The site on this aspartate kinase from Eubacteriaceae posed a problem of mixed chemistry. A helix and a neighbouring strand presented nonpolar side chains, scattered among acids, lysines and exposed backbone groups. A binder had to cover the greasy parts while giving the polar groups either a partner or access to water.

Target sequence: MRMRKEDSLIKAITIDEDIAKISVMEVPDKPGIAFNLFSSIANEGIKIESITQNVNRSQVNDITFTVPTDEFEKAFKITSDFAIEVGATKVLYDKGVAKLSVIGSGMVASTQVASRVFKALYEKGVNIQMISTSEVKISCVIEKDKAKEALKQIYKEFEVE

The starting design was a helical minibinder of 87 residues: QKLDKKDEKELKEKEQEIYDELFEIYKKMYKAFKKKGGKLTSSDMKKFQKKFEDLKKKNSSIFNSENGDILNLFMSLYESKIKKYLQ

The predicted pose of the binder on its target:
């Protein structure tokens, strides 16, 4: 049983299984283009949970985000229309994802805590699809089928029982 | 077709492949719409309708499965767009 100073900062480890992931591939890298997508989604009252944008060297961007499962149909329609209009090459979606979050008081997003989260997930063969961090939270989007196993491994790593 | 004999991962990958084909047809339809000044001809409309229907028939087992809900959603999006593009 291993204890570190950081471990006392962790208050909760949670799983959210009611999310879906949408990706738009090779969106032209033009000012305001991502804003147009997210404004359209926001105008329908859809809460976007996580956003990642990969800027690449071909002057295109991949945009990935998550929405609540019950908002997926609306978000998917809006995103598909957007993708067609801007000339994106592909829209991907995945309803088989979950968000694992390690929540605490300050310094939770430290390099040491994040590294231990990633190590624990890697040791169980859990692929991390998206990562987001804040001062108090580290969140990983992972396969839903592995959510319970991942949660158990994170509990073991931080000795939260 | 019997979905209980298929790996869920394999079916999900197949669903995405079929969606990619639908997306390409829709993209071609949108380009035709824009090229013709915001209106499809009846001939274009019938051509794209047939392409969507043929793809749905070819993959009817997937469209009728739990993993087919997204494909059917996209087909309904197509149907609403064809009405818009005709007018």
């Amino acid at each position: 049983m291993r204890m570190r100073k950081e471990d006392s900062l962790i208050k909760a480890i949670t799983i959210d299984e009611d999310i879906a992931k949408i990706s738009v591939m090779e969106v032209p890298d033009k000012p305001g283009i991502a804003f147009n997508l997210f404004s359209s989604i926001a105008n329908e009252g859809i809460k976007i949970e996580s956003i990642t944008q990969n800027v690449n060297r071909s002057q295109v961007n991949d945009i990935t985000f998550t929405v609540p499962t019950d908002e997926f149909e609306k978000a998917f329609k809006i995103t598909s229309d957007f993708a067609i209009e801007v000339g994106a090459t592909k829209v991907l979606y995945d309803k088989g994802v979950a968000k694992l979050s390690v929540i605490g008081s300050g310094m939770v997003a430290s390099t040491q805590v994040a590294s231990r989260v990633f190590k624990a997930l890697y040791e169980k063969g859990v692929n991390i699809q998206m990562i987001s961090t804040s001062e108090v939270k580290i969140s990983c989007v992972i396969e839903k089928d592995k959510a319970k196993e991942a949660l158990k491994q994170i509990y073991k790593e931080f000795e939260v029982e | 077709q019997k979905l209980d004999k298929k790996d869920e991962k394999e079916l999900k990958e197949k669903e995405q492949e079929i969606y990619d084909e639908l997306f390409e047809i829709y993209k071609k339809m949108y380009k035709a719409f824009k090229k013709k000044g915001g209106k499809l001809t009846s001939s274009d409309m019938k051509k794209f309708q047939k392409k969507f229907e043929d793809l749905k028939k070819k993959n009817s087992s997937i469209f009728n499965s739990e993993n087919g809900d997204i494909l059917n959603l996209f087909m309904s999006l197509y149907e609403s767009k064809i009405k818009k593009y005709l007018q």

The structures were computed, as were the effects on binding judged from them, and none of this was measured.

The binder's first helix lay across both parts of the site. Its Q16 hydrogen-bonded to the target strand, Y19 rested on target F76, V91 and Y93, and F23 sat where target A83 and I84 met the strand. Its third helix ran along the target helix, from I70 at target F72 to K81 at target D81. Each variant carried a single replacement and was compared with the baseline, the best design up to that point.

D20N removed the charge from a first-helix aspartate that formed a salt bridge with target K90. The predicted outlook for binding was negative, and the starting design remained the baseline. The asparagine could not be placed with confidence, so its contacts were unknown. An amide is about the size of a carboxylate but attracts a lysine far less, which suggested that the charge mattered here.

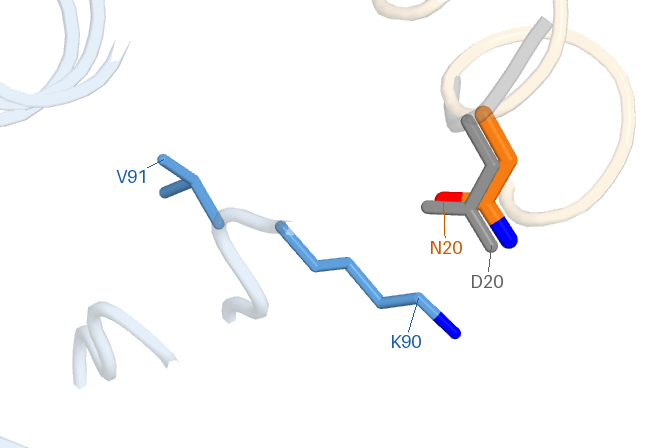
D20N beside target K90 and V91, with the old side chain in gray, the new one in orange and the target's residues in blue. In every panel, a dashed line is a polar contact in that particular model; the text counts only contacts that most of the models share.

L77Y replaced a third-helix leucine that only grazed target K77, S80 and D81. The substitution was predicted to enhance affinity greatly, and it became part of the baseline. The tyrosine lay against target K77 and D81 and hydrogen-bonded to D81. Nearby, binder F74 gained contact with target K77 and binder Y78 formed a hydrogen bond to target S80, while binder Y19 lost its bond to that serine and binder I70 left target F76. Tyrosine probably suited this stretch because its ring could cover the hydrocarbon part of a lysine while its hydroxyl reached an acid.

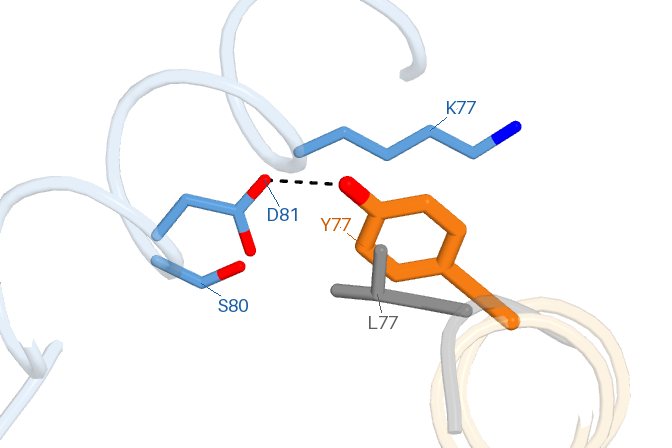
L77Y with target K77, S80 and D81.

Y78E put an acid in place of the next residue along, the tyrosine now hydrogen-bonded to target S80. In the model, this variant engaged the target far less strongly than the baseline did. No reliable placement emerged for the glutamate. Loss of the ring and its hydroxyl was a plausible cause, and a negative charge near target D81 may have added to the cost.

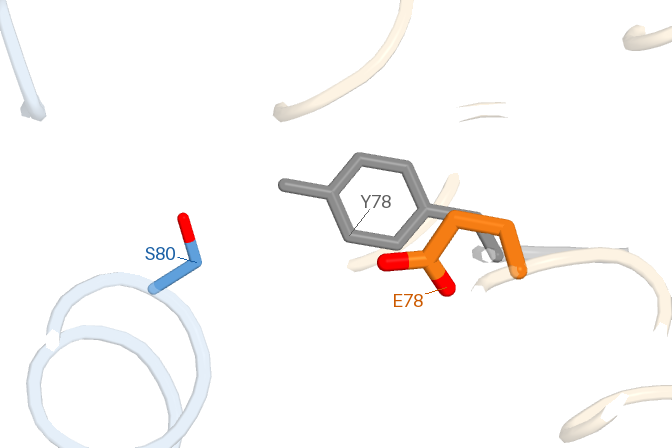
Y78E with target S80.

F23Y added a hydroxyl to the first-helix ring that nestled among target A83, I84 and V91. The computed outlook was strongly negative. The tyrosine kept those contacts, also touched target T89 and K90, and hydrogen-bonded to the backbone of target A88, while binder Y19 regained its bond to target S80. The longer list of contacts was therefore misleading. A polar group in this largely nonpolar recess may have cost more in lost hydration or fit than its hydrogen bond returned.

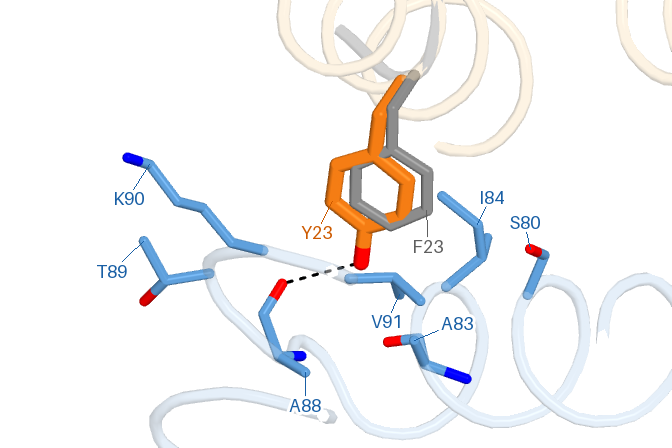
F23Y among target A83, I84, A88, T89, K90 and V91.

Y26R exchanged a first-helix tyrosine that hydrogen-bonded to target D81 and leaned on target I84. The replacement was expected to raise affinity, and it was carried forward alongside L77Y. The arginine kept the contact with I84 but showed no steady bond to D81, so direct contacts did not explain the gain. A flexible, positively charged side chain may simply have suited the acidic surroundings of target D81 and E85.

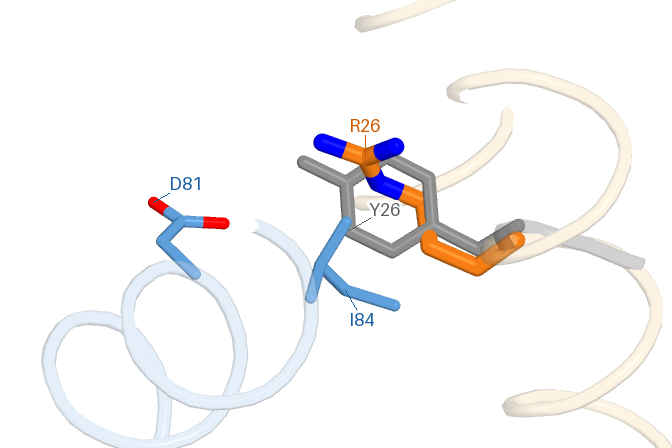
Y26R with target D81 and I84.

K27R changed the adjacent lysine, which rested on target I84 and hydrogen-bonded to the backbone of target T89. The variant was predicted to engage the target about as strongly as the baseline did, and the lysine was retained. The arginine only brushed I84 and lacked the backbone bond. That bond apparently contributed little, or the preserved positive charge was enough.

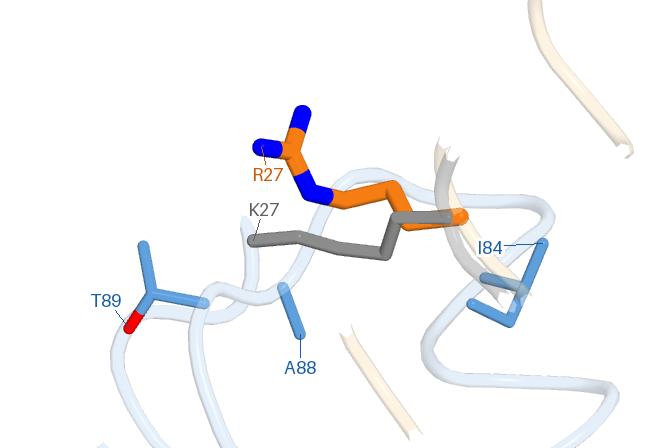
K27R near target I84, A88 and T89.

Y30N placed a small amide farther along the first helix, where the tyrosine had covered target I84 and E85. The modelled outlook for binding was sharply negative. The asparagine touched only I84. Elsewhere, binder Y77 lost both its packing and its hydrogen bond with target D81, and binder Y19 left target V91, although Y19 bonded to target S80 and binder R26 formed a salt bridge with D81. The damage may have come from this wider rearrangement, or from setting an amide with poor helix propensity against a nonpolar side chain.

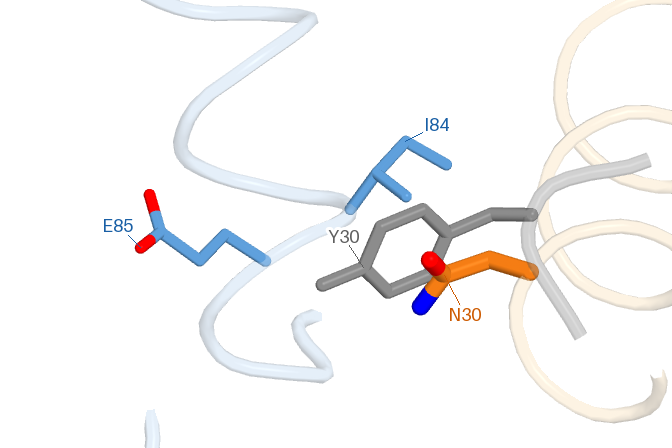
Y30N with target I84 and E85.

Q16S shortened the first-helix glutamine that hydrogen-bonded to the backbone of target V91 and Y93 and lay against target L92. The substitution was computed to be roughly neutral for affinity and was not adopted. The serine made no lasting contact with the target, and binder K12 lost its salt bridge to target D94, while binder Y78 gained packing on target S80. The glutamine's bonds to the strand looked important, but they may have been worth little more than the bonds to water they displaced.

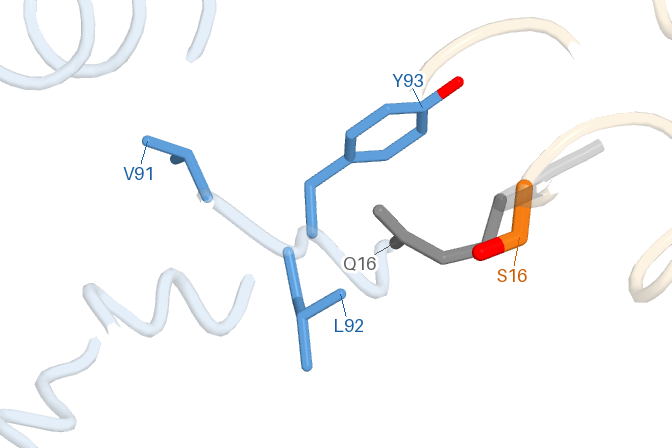
Q16S beside target V91, L92 and Y93.

R26I swapped the binder's arginine, which rested on target I84, for a branched hydrocarbon. By prediction, this variant held the target less strongly than the baseline did. The isoleucine still touched I84, but binder K27 lost that contact and binder Y19 left target V91. Binder Y78 moved its hydrogen bond from target S80 to D81, Y19 took up S80, and binder I70 returned to target F76. Nonpolar contact with I84 did not seem to make up for the arginine's charge and flexibility.

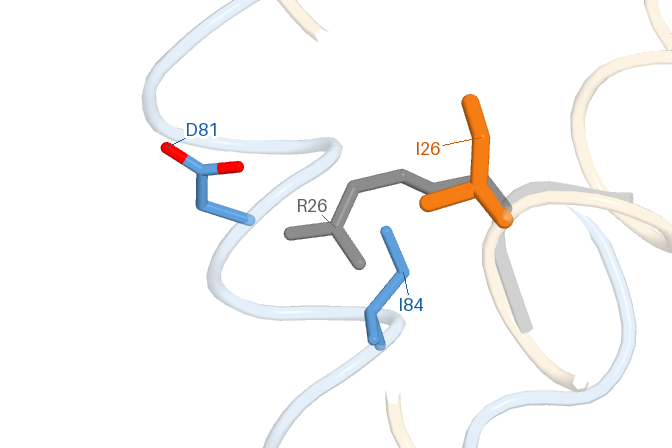
R26I with target D81 and I84.

Y78Q offered a neutral amide in place of the third-helix tyrosine bonded to target S80. The predicted outlook was decidedly poor. The glutamine found no stable partner on the target, though binder Y19 bonded to S80 and binder R26 paired with target D81. Since glutamine and glutamate both fared badly, charge alone could not account for the losses. The position more likely needed the reach and rigid surface of the tyrosine.

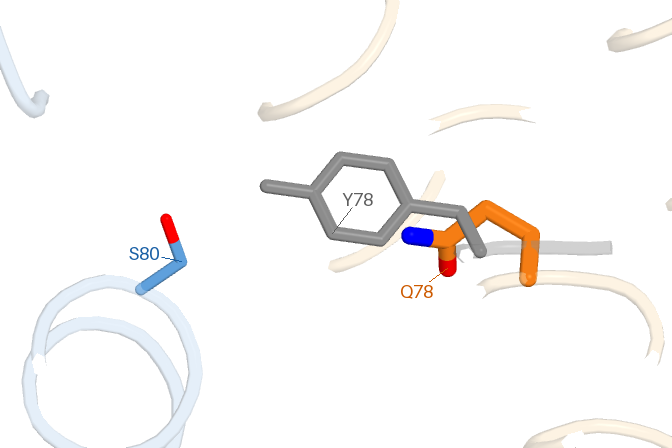
Y78Q with target S80.

K36N altered a first-helix lysine that had no persistent contact with the target. The replacement was predicted to leave affinity essentially unchanged, and the baseline stood. The asparagine also stayed clear of the target, consistent with a position outside the interface.

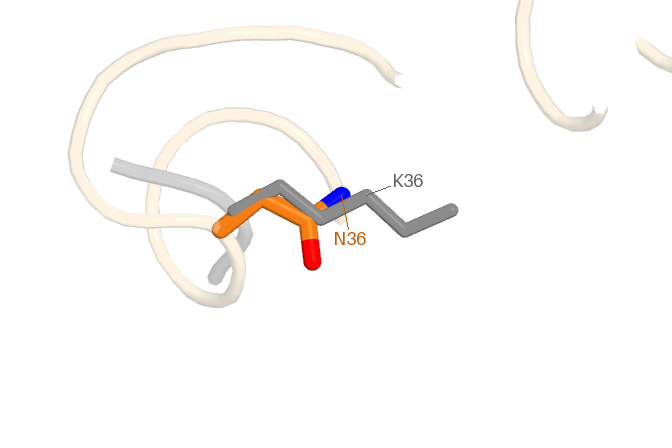
K36N, with no target residue close enough to be drawn.

R26F brought an aromatic ring back to the position where the binder's arginine touched target I84. The modelled variant engaged the target much more weakly than the baseline did. The phenylalanine kept the I84 contact, while binder Y19 left target V91 and bonded to target S80. Tyrosine, arginine, isoleucine and phenylalanine had all touched I84, so that contact could not distinguish them. Arginine fared best, probably because it alone complemented the nearby acids, whereas phenylalanine offered them nothing polar.

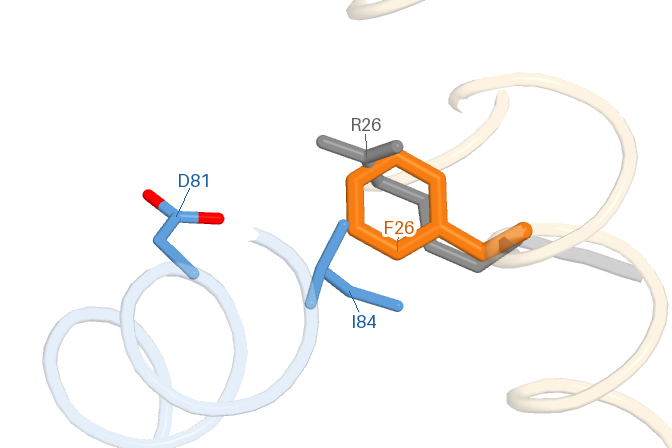
R26F with target D81 and I84.

F23H introduced a smaller, polar ring where the binder's phenylalanine contacted target A83, I84, K90 and V91. The computed outlook for binding was very unfavorable. The histidine hydrogen-bonded to the backbone of target A88 and T89 but no longer touched A83 or V91, and binder K27 lost its own bond to T89. The links from binder Y19 to target S80 and from binder R26 to target D81 appeared again. Taken with F23Y, this suggested that the recess preferred a wholly nonpolar ring even when backbone partners were available.

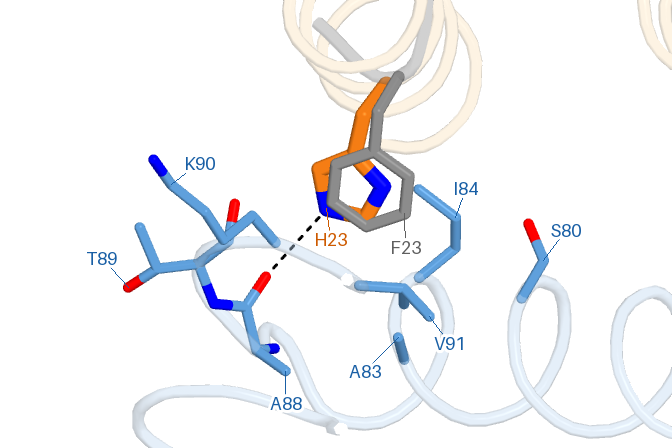
F23H among target A83, I84, A88, T89, K90 and V91.

E15Y replaced a first-helix glutamate that lay against target Y93 and hydrogen-bonded to it. The substitution was predicted to reduce affinity substantially. The new ring hardly met Y93, and binder Y19 lost contact with target V91, although binder L73 gained contact with target K77. The likely explanation was that a good acceptor for the target's hydroxyl had been traded for a bulky ring that did not stack with it.

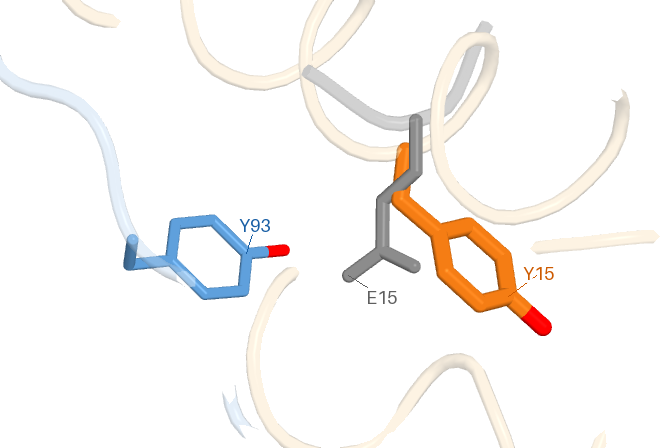
E15Y with target Y93.

Y30A cut the binder tyrosine lying over target I84 and E85 back to a methyl group. This variant was expected to engage the target about as well as the baseline did, and the tyrosine stayed. The alanine made only glancing contact with I84, so the ring appeared dispensable. The large loss with Y30N therefore seemed to reflect something asparagine introduced, perhaps its polarity or its poorer fit to a helix.

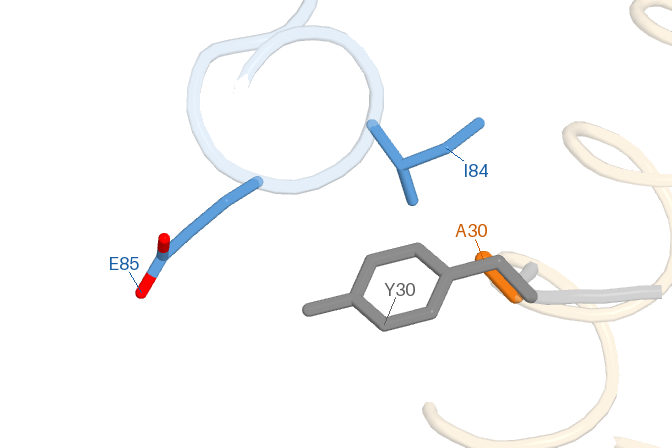
Y30A with target I84 and E85.

F74M put a flexible side chain in place of the third-helix ring that rested on target F76 and K77. The predicted outlook was positive, and the variant became the baseline. The methionine kept the same partners, and its neighbours gained packing: binder I70 on target F76, binder L73 on target K77, and binder Y78 on target S80. The slimmer side chain probably let the third helix settle more closely against the target.

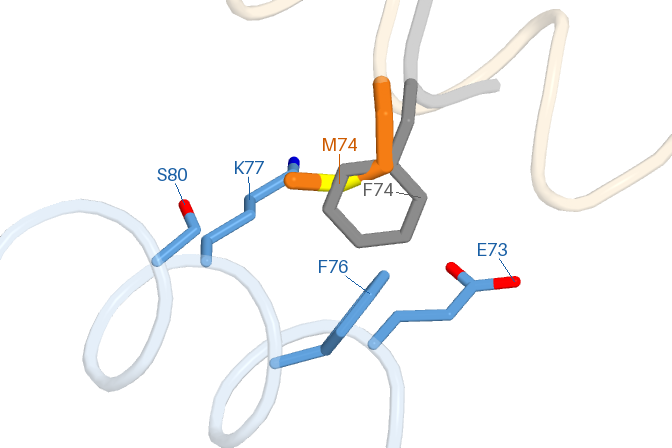
F74M with target E73, F76, K77 and S80.

The best design overall combined L77Y, Y26R and F74M. It was predicted to bind far better than the starting design, and its interface was modelled with confidence.

Final sequence: QKLDKKDEKELKEKEQEIYDELFEIRKKMYKAFKKKGGKLTSSDMKKFQKKFEDLKKKNSSIFNSENGDILNLMMSYYESKIKKYLQ

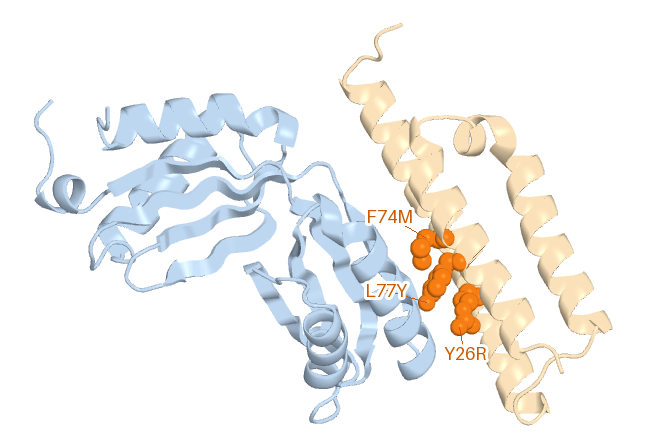
The final complex, with the target in pale blue, the binder in pale orange and the side chains that differ from the start as orange spheres.

The predictions favored a nonpolar core with well-matched polar groups around it. On the binder's first helix, that meant phenylalanine at 23 against target A83, I84 and V91, an acid at 15 for target Y93, an acid at 20 for target K90, and arginine at 26 near the acidic end of the target helix. On the third helix, it meant a pliable nonpolar residue at 74 over target F76, and tyrosines at 77 and 78 to pack and hydrogen-bond at target D81 and S80. Binder Y19 and I70 also covered the target's aromatic patch, though neither was varied. Binder positions 16, 27, 30 and 36 each tolerated a replacement.

The models disfavored polar rings at binder position 23, purely nonpolar side chains at 26, asparagine at 20 or 30, tyrosine at 15, and glutamate or glutamine at 78. An added polar contact was a poor guide by itself: the bond from binder Y19 to target S80 and the salt bridge from binder R26 to target D81 appeared repeatedly in variants predicted to bind worse. The computed gains came instead from side chains whose shape and charge appeared to suit their own patch of the target.